Client: The target is a phage protein from Cyanophyceae.

Target sequence: MEKILKVIEDVITNPPIPHEPYKQSLKNWAMYCLRDRGFIVVYAQKADFAVEFKSGEKFYFKVSNTADDLDNKFNWIVWDGIAKKVSLIKQVVEAGN

Starting minibinder: SAPKAQMLAILERMEQAFEQAFAEAGSDAEFNQRRQKIHDRFLRPPTLRLFRDNLSDDLLLEFLALENIEDYEALIAGIEAVKAKVGAL

Structure prediction before any mutation:
């Protein structure tokens, strides 16, 4: 699980094309970058998109133009318009089980 | 060329799928769901590689921007514009 999220993080931080908000939404850009690297990426009902694996397991992602007030139950792809960089904020997994 | 013909065939099949989805959808919400599933079905890694390898950056971005278009008439117009530019290559 964590290795997969690291690979996804590496794709969006070293993408095949830069994110240009005036040309493409953050969501569509992220979906393209992941599809370009061979991931199966589909629209989702409860998130902006999901990455689907052959096991049937799905990882759900939301996109944001701010790091503020993000629901920690999701993985977030965040655009920093000042730094012009994209980052992944991983969901919080319960430490106490 | 073979890549040009392949891209045009894909664009034509996408357009036909959107036309059928629009004709069959009973609401805007249903069309939006069908539209998203069509993009999921067509925008697979081999197809994206074909378009990336054969289009300028600007035309590739125009093709990718089709996912932003929720309005049926605007979507068809966008596909036709991309088809015309691909055909002129």

Consultant: All structures and binding outcomes here are computed predictions, and none is a measurement.

Client: The first trial is N68E, in the binder's fourth helix. What happens?

Consultant: Predicted affinity increases greatly, and this variant becomes the reference, the design that later replacements build on and are compared with. The starting binder has no reliable placement on the target, whereas E68 hydrogen-bonds to target S25 and rests against target N28. Glutamate reaches farther than asparagine, and its carboxylate probably makes a good acceptor for the serine.

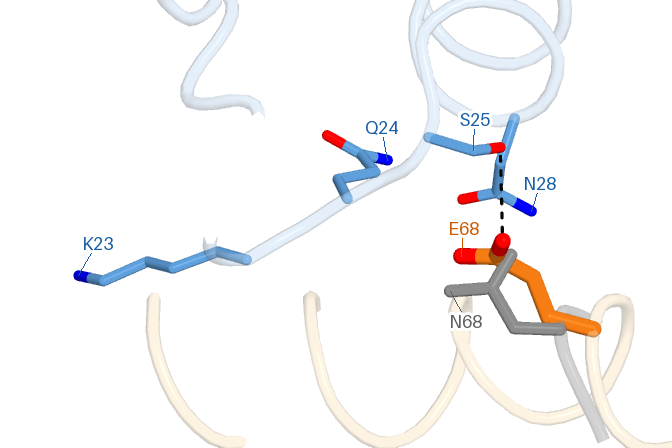
N68E beside target K23, Q24, S25 and N28, with the old side chain gray, the new one orange and target residues blue. Dashes in these pictures mark polar contacts in a single prediction; a bond that most other predictions lack is treated as absent in the text.

Client: What about E68V?

Consultant: That brings a large predicted loss. Valine is short, branched and unable to replace the hydrogen bond to target S25, which may be why the binder no longer has a convincing bound position.

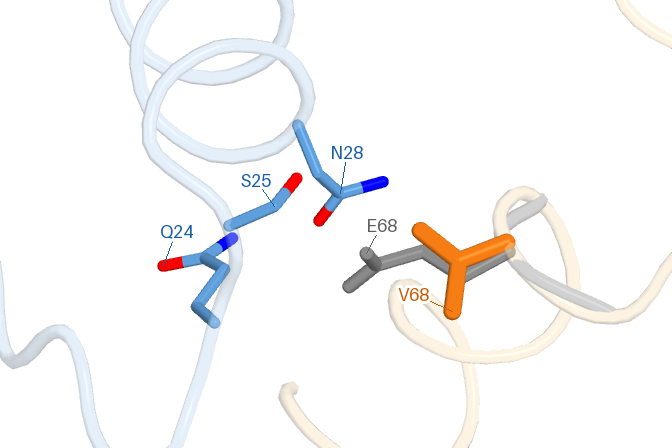
E68V laid onto the reference pose, near target Q24, S25 and N28.

Client: And a bigger hydrophobic side chain, E68F?

Consultant: Predicted binding is reduced. The binder sits differently, with F68 against target D10, V11 and N14 instead of S25 and N28. The ring finds another surface to touch, but that arrangement apparently does not make up for the polar contact it gives up.

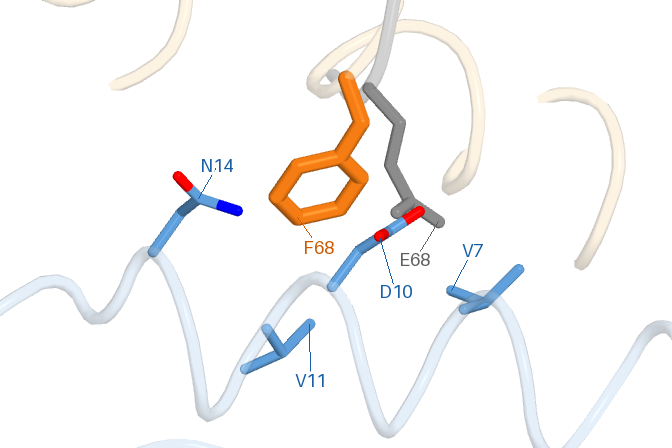
E68F with the earlier binder laid onto the new pose, near target V7, D10, V11 and N14.

Client: How does R44G, in a binder loop, fare?

Consultant: It is expected to be a weaker binder. R44 lies against target I40, while glycine keeps no lasting contact. Arginine's long stem can cover a hydrophobic side chain, so losing that cover is a plausible cause.

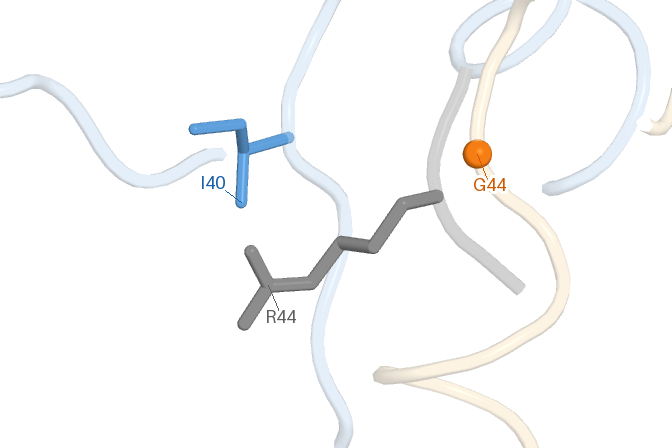
R44G beside target I40.

Client: Suppose D40I, in the second helix, is combined with E68T?

Consultant: Predicted affinity decreases sharply, and no dependable pose remains. In the reference, binder D40 touches target V42 and hydrogen-bonds to the backbone of target Y43, while binder E68 engages target S25 and N28. Losing E68 could be enough to explain the result, but the two effects cannot be separated.

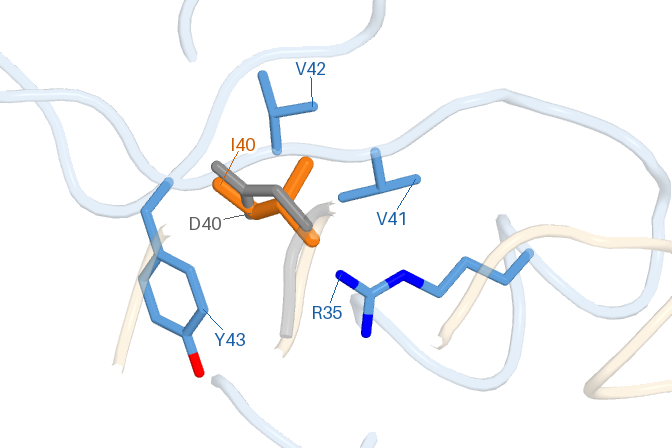
D40I laid onto the reference pose, near target R35, V41, V42 and Y43.

Client: What does E67Y do in the fourth helix?

Consultant: It causes a large predicted loss. E67 forms a salt bridge with target R35, and both touches and hydrogen-bonds to target Y43. With tyrosine there, the binder's placement becomes uncertain. A bulky, neutral ring presumably cannot serve both partners as the carboxylate does.

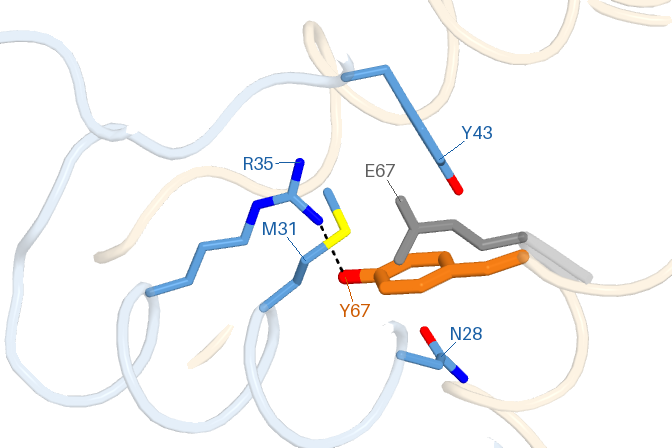
E67Y with target N28, M31, R35 and Y43.

Client: How about a small side chain at 68, with E68A?

Consultant: Predicted binding is greatly reduced. The contacts with target S25 and N28 give way to an unsettled pose. Alanine suits a helix and is unlikely to clash, which suggests that glutamate's own interactions are what is missing.

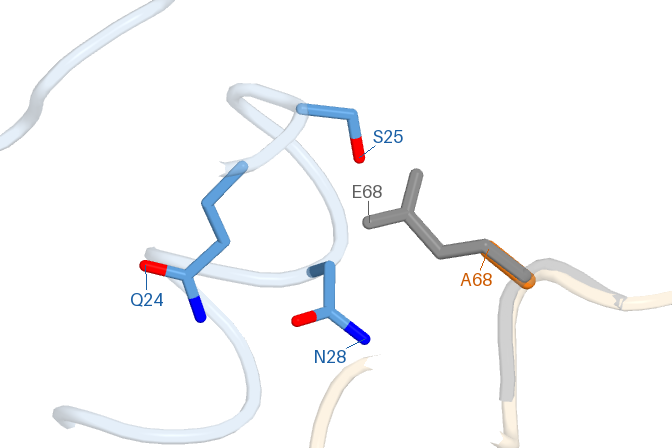
E68A laid onto the reference pose, near target Q24, S25 and N28.

Client: Back in the loop, what comes of R44Y?

Consultant: Predicted affinity decreases. Tyrosine does not maintain arginine's contact with target I40. Binder E68 gains hydrogen bonds to target N28 and the backbone of target S25, yet these do not offset the change. Taken with glycine, this suggests that reaching I40 calls for a long, flexible side chain.

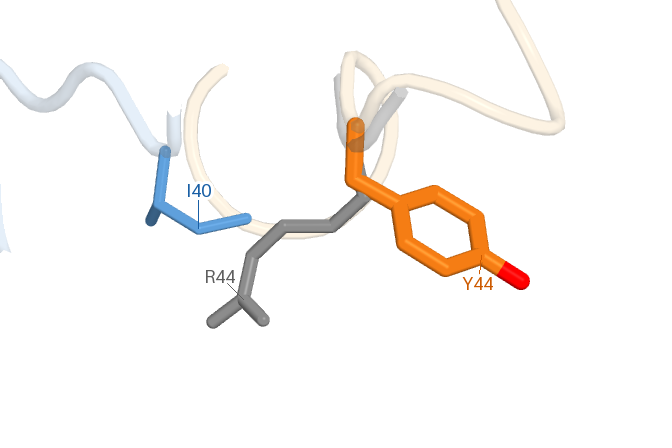
R44Y beside target I40.

Client: And reversing a charge with E68R?

Consultant: The variant is expected to be a much weaker binder, and it has no well-defined position on the target. Arginine is long and polar, but donates hydrogen bonds where glutamate accepts them. Length alone seems insufficient beside target S25 and N28.

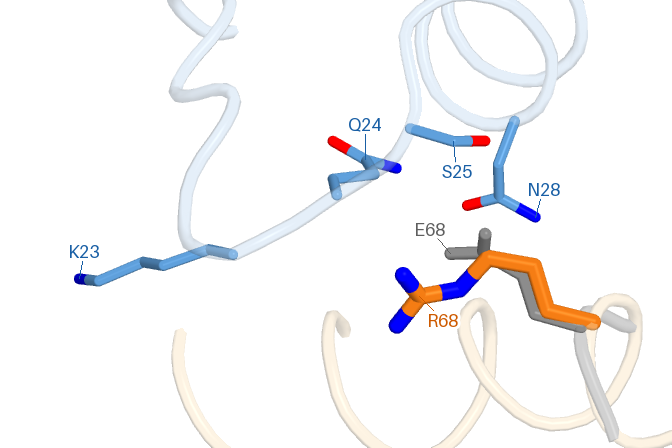
E68R laid onto the reference pose, near target K23, Q24, S25 and N28.

Client: What is the effect of P45K, at the start of the third helix?

Consultant: Predicted binding is improved, so K45 joins E68 in the reference. Proline touches target G38; lysine keeps that contact and also reaches target D36. Binder R49 now meets D36 too, forming a salt bridge. Extra positive charge may suit this acidic spot, or removing proline may let the helix adjust.

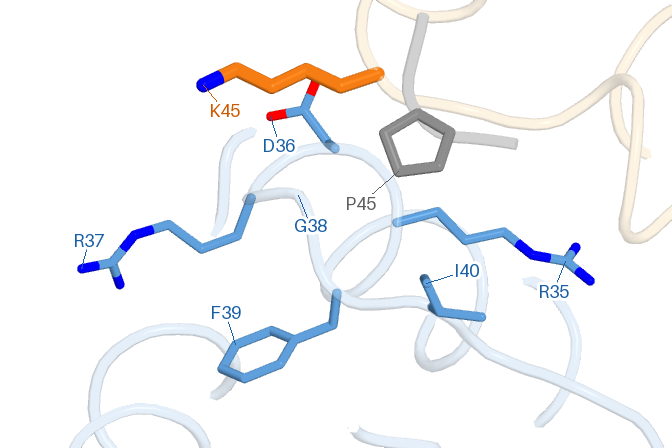
P45K with target R35, D36, R37, G38, F39 and I40.

Client: How do D40F and E68H behave together?

Consultant: They give a large predicted loss, with no trustworthy pose. In the current reference, binder D40 has a salt bridge to target R35 and touches target V42, and binder E68 still bonds to target S25. Both carboxylates disappear at once, so neither replacement takes sole blame, though the result fits the sensitivity of position 68.

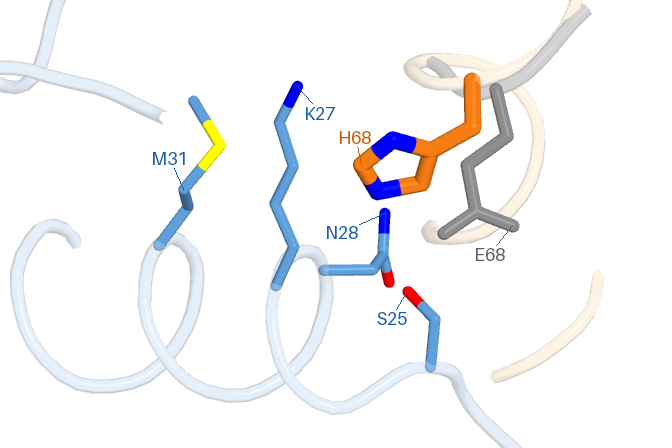
E68H laid onto the reference pose, near target S25, K27, N28 and M31.

Client: With K45 present, what if E68N restores the starting residue?

Consultant: Predicted affinity decreases steeply. N68 hydrogen-bonds to target N28, but the bond to target S25 is gone, as is the one from binder L64's backbone to N28. The shorter, neutral amide seems unable to support the same network, even with K45.

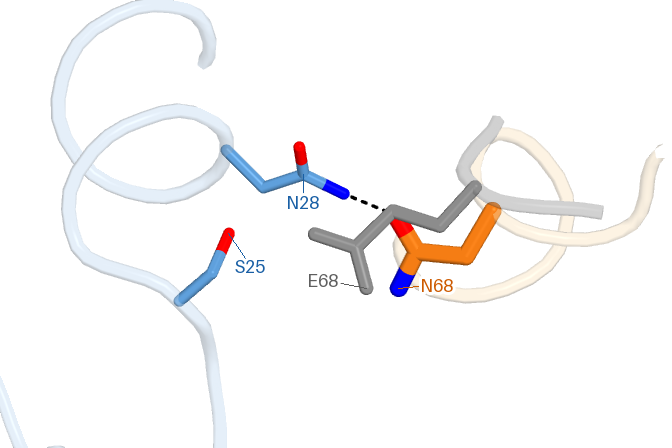
E68N beside target S25 and N28.

Client: What about D40Y alone?

Consultant: Predicted binding is essentially unchanged, and the reference keeps D40. Tyrosine stays against target V42 but gives up the salt bridge to target R35. Either that bridge contributes little, or the ring's packing compensates for it.

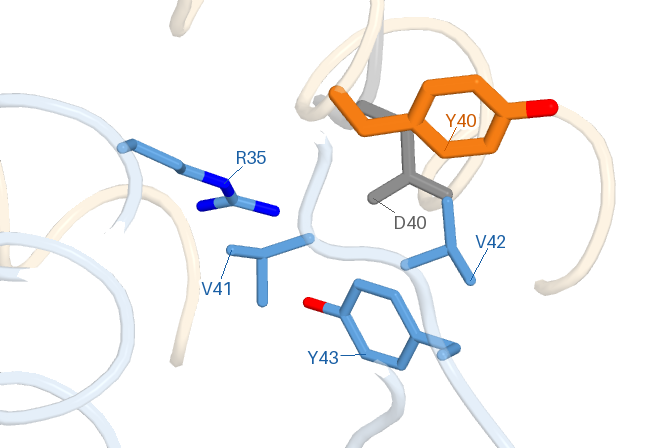
D40Y with target R35, V41, V42 and Y43.

Client: And D40E paired with D57H, in the fourth helix?

Consultant: The pair yields a predicted gain, and both enter the reference. E40 loses the salt bridge to target R35 but keeps touching target V42, adding contact with target Y43 and a hydrogen bond to its backbone. Binder D57 has no persistent partner, whereas H57 leans on target I17 and hydrogen-bonds to target E20. Longer reach at 40 could help, as could removing a negative charge near E20, but neither replacement is tested alone.

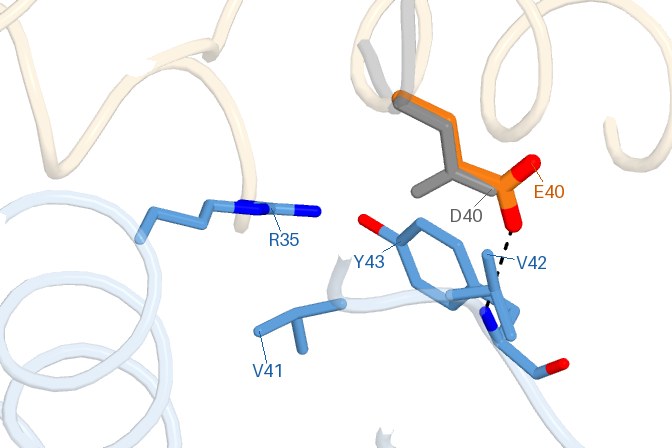
D40E with target R35, V41, V42 and Y43.

Client: What follows from L43D in the loop with L48R in the third helix?

Consultant: Predicted binding is strongly reduced. Both leucines lie against target R35, and L48 also meets target Y32. D43 adds a salt bridge to R35, while R48 bonds to that residue's backbone and touches target D36, but leaves Y32. Neighbors suffer too: binder R44 loses target I40, binder K45 loses target G38, and binder R49 loses its bond to the D36 backbone. The new polar contacts probably cannot repay the disturbed packing and the cost of drawing charges out of water, although each replacement's share is unknown.

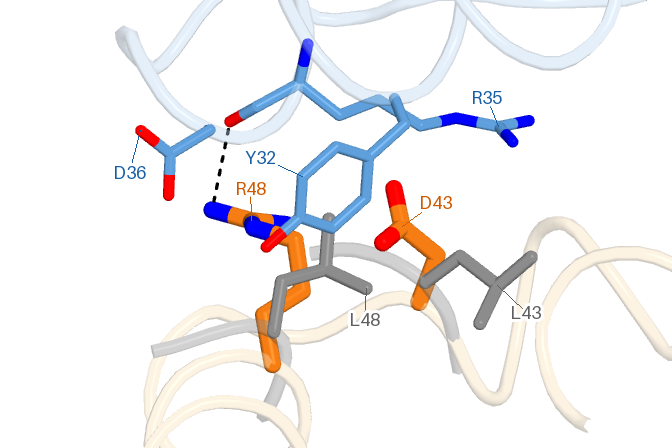
L43D and L48R with target Y32, R35 and D36.

Client: How does Q36V in the second helix fare with D58E in the fourth?

Consultant: Predicted affinity stays about level, so neither is carried forward. Valine touches target Y43 as glutamine does, and glutamate preserves aspartate's salt bridge to target K23. Keeping the same partners plausibly explains the similar outcome.

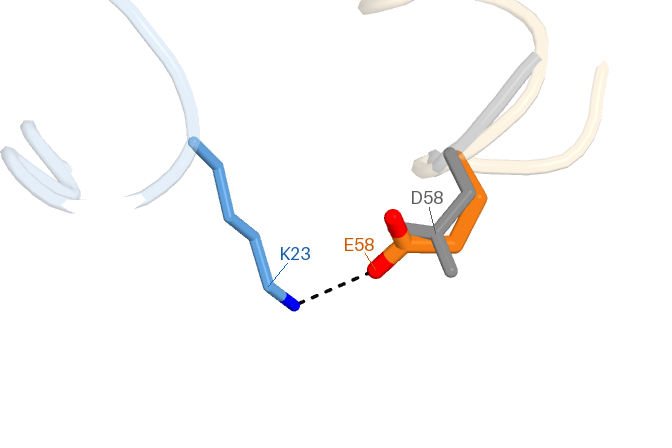
D58E beside target K23.

Client: Which design ranks best overall?

Consultant: The one carrying D40E, P45K, D57H and N68E, which is expected to be a much stronger binder than the start and has a confidently predicted interface.

Its sequence: SAPKAQMLAILERMEQAFEQAFAEAGSDAEFNQRRQKIHERFLRKPTLRLFRDNLSHDLLLEFLALEEIEDYEALIAGIEAVKAKVGAL

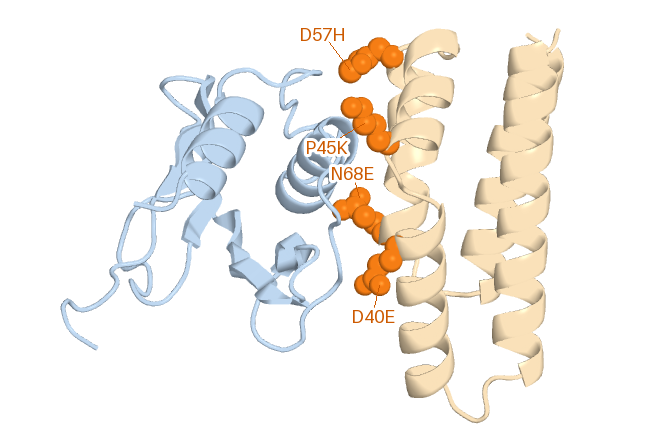
The whole final complex, with the target pale blue, the binder pale orange and side chains that differ from the start as orange spheres.

Client: What does this target want from a binder?

Consultant: The predictions most clearly favor two glutamates on the fourth helix: E68 facing target S25 and N28, and E67 facing target R35 and Y43. No alternative tried at either position matches them. They also favor leucines at 43 and 48 against the target's Y32 and R35 patch, arginine at 44 over target I40, and lysine at 45 beside target G38, with binder R49 and R52 pairing with target D36.

Binder E40, against target V42 and Y43, and binder H57, against target I17 and E20, are favored as a pair. Binder L61 and L64 add modelled contacts with target K23 and Y32, respectively, though no trial probes them. There appears to be some latitude at binder positions 36 and 40, and either acid serves at 58.

The predictions argue against giving up either key glutamate, putting glycine or tyrosine at 44, or exchanging the leucines at 43 and 48 together for charged residues, even when that offers a new salt bridge.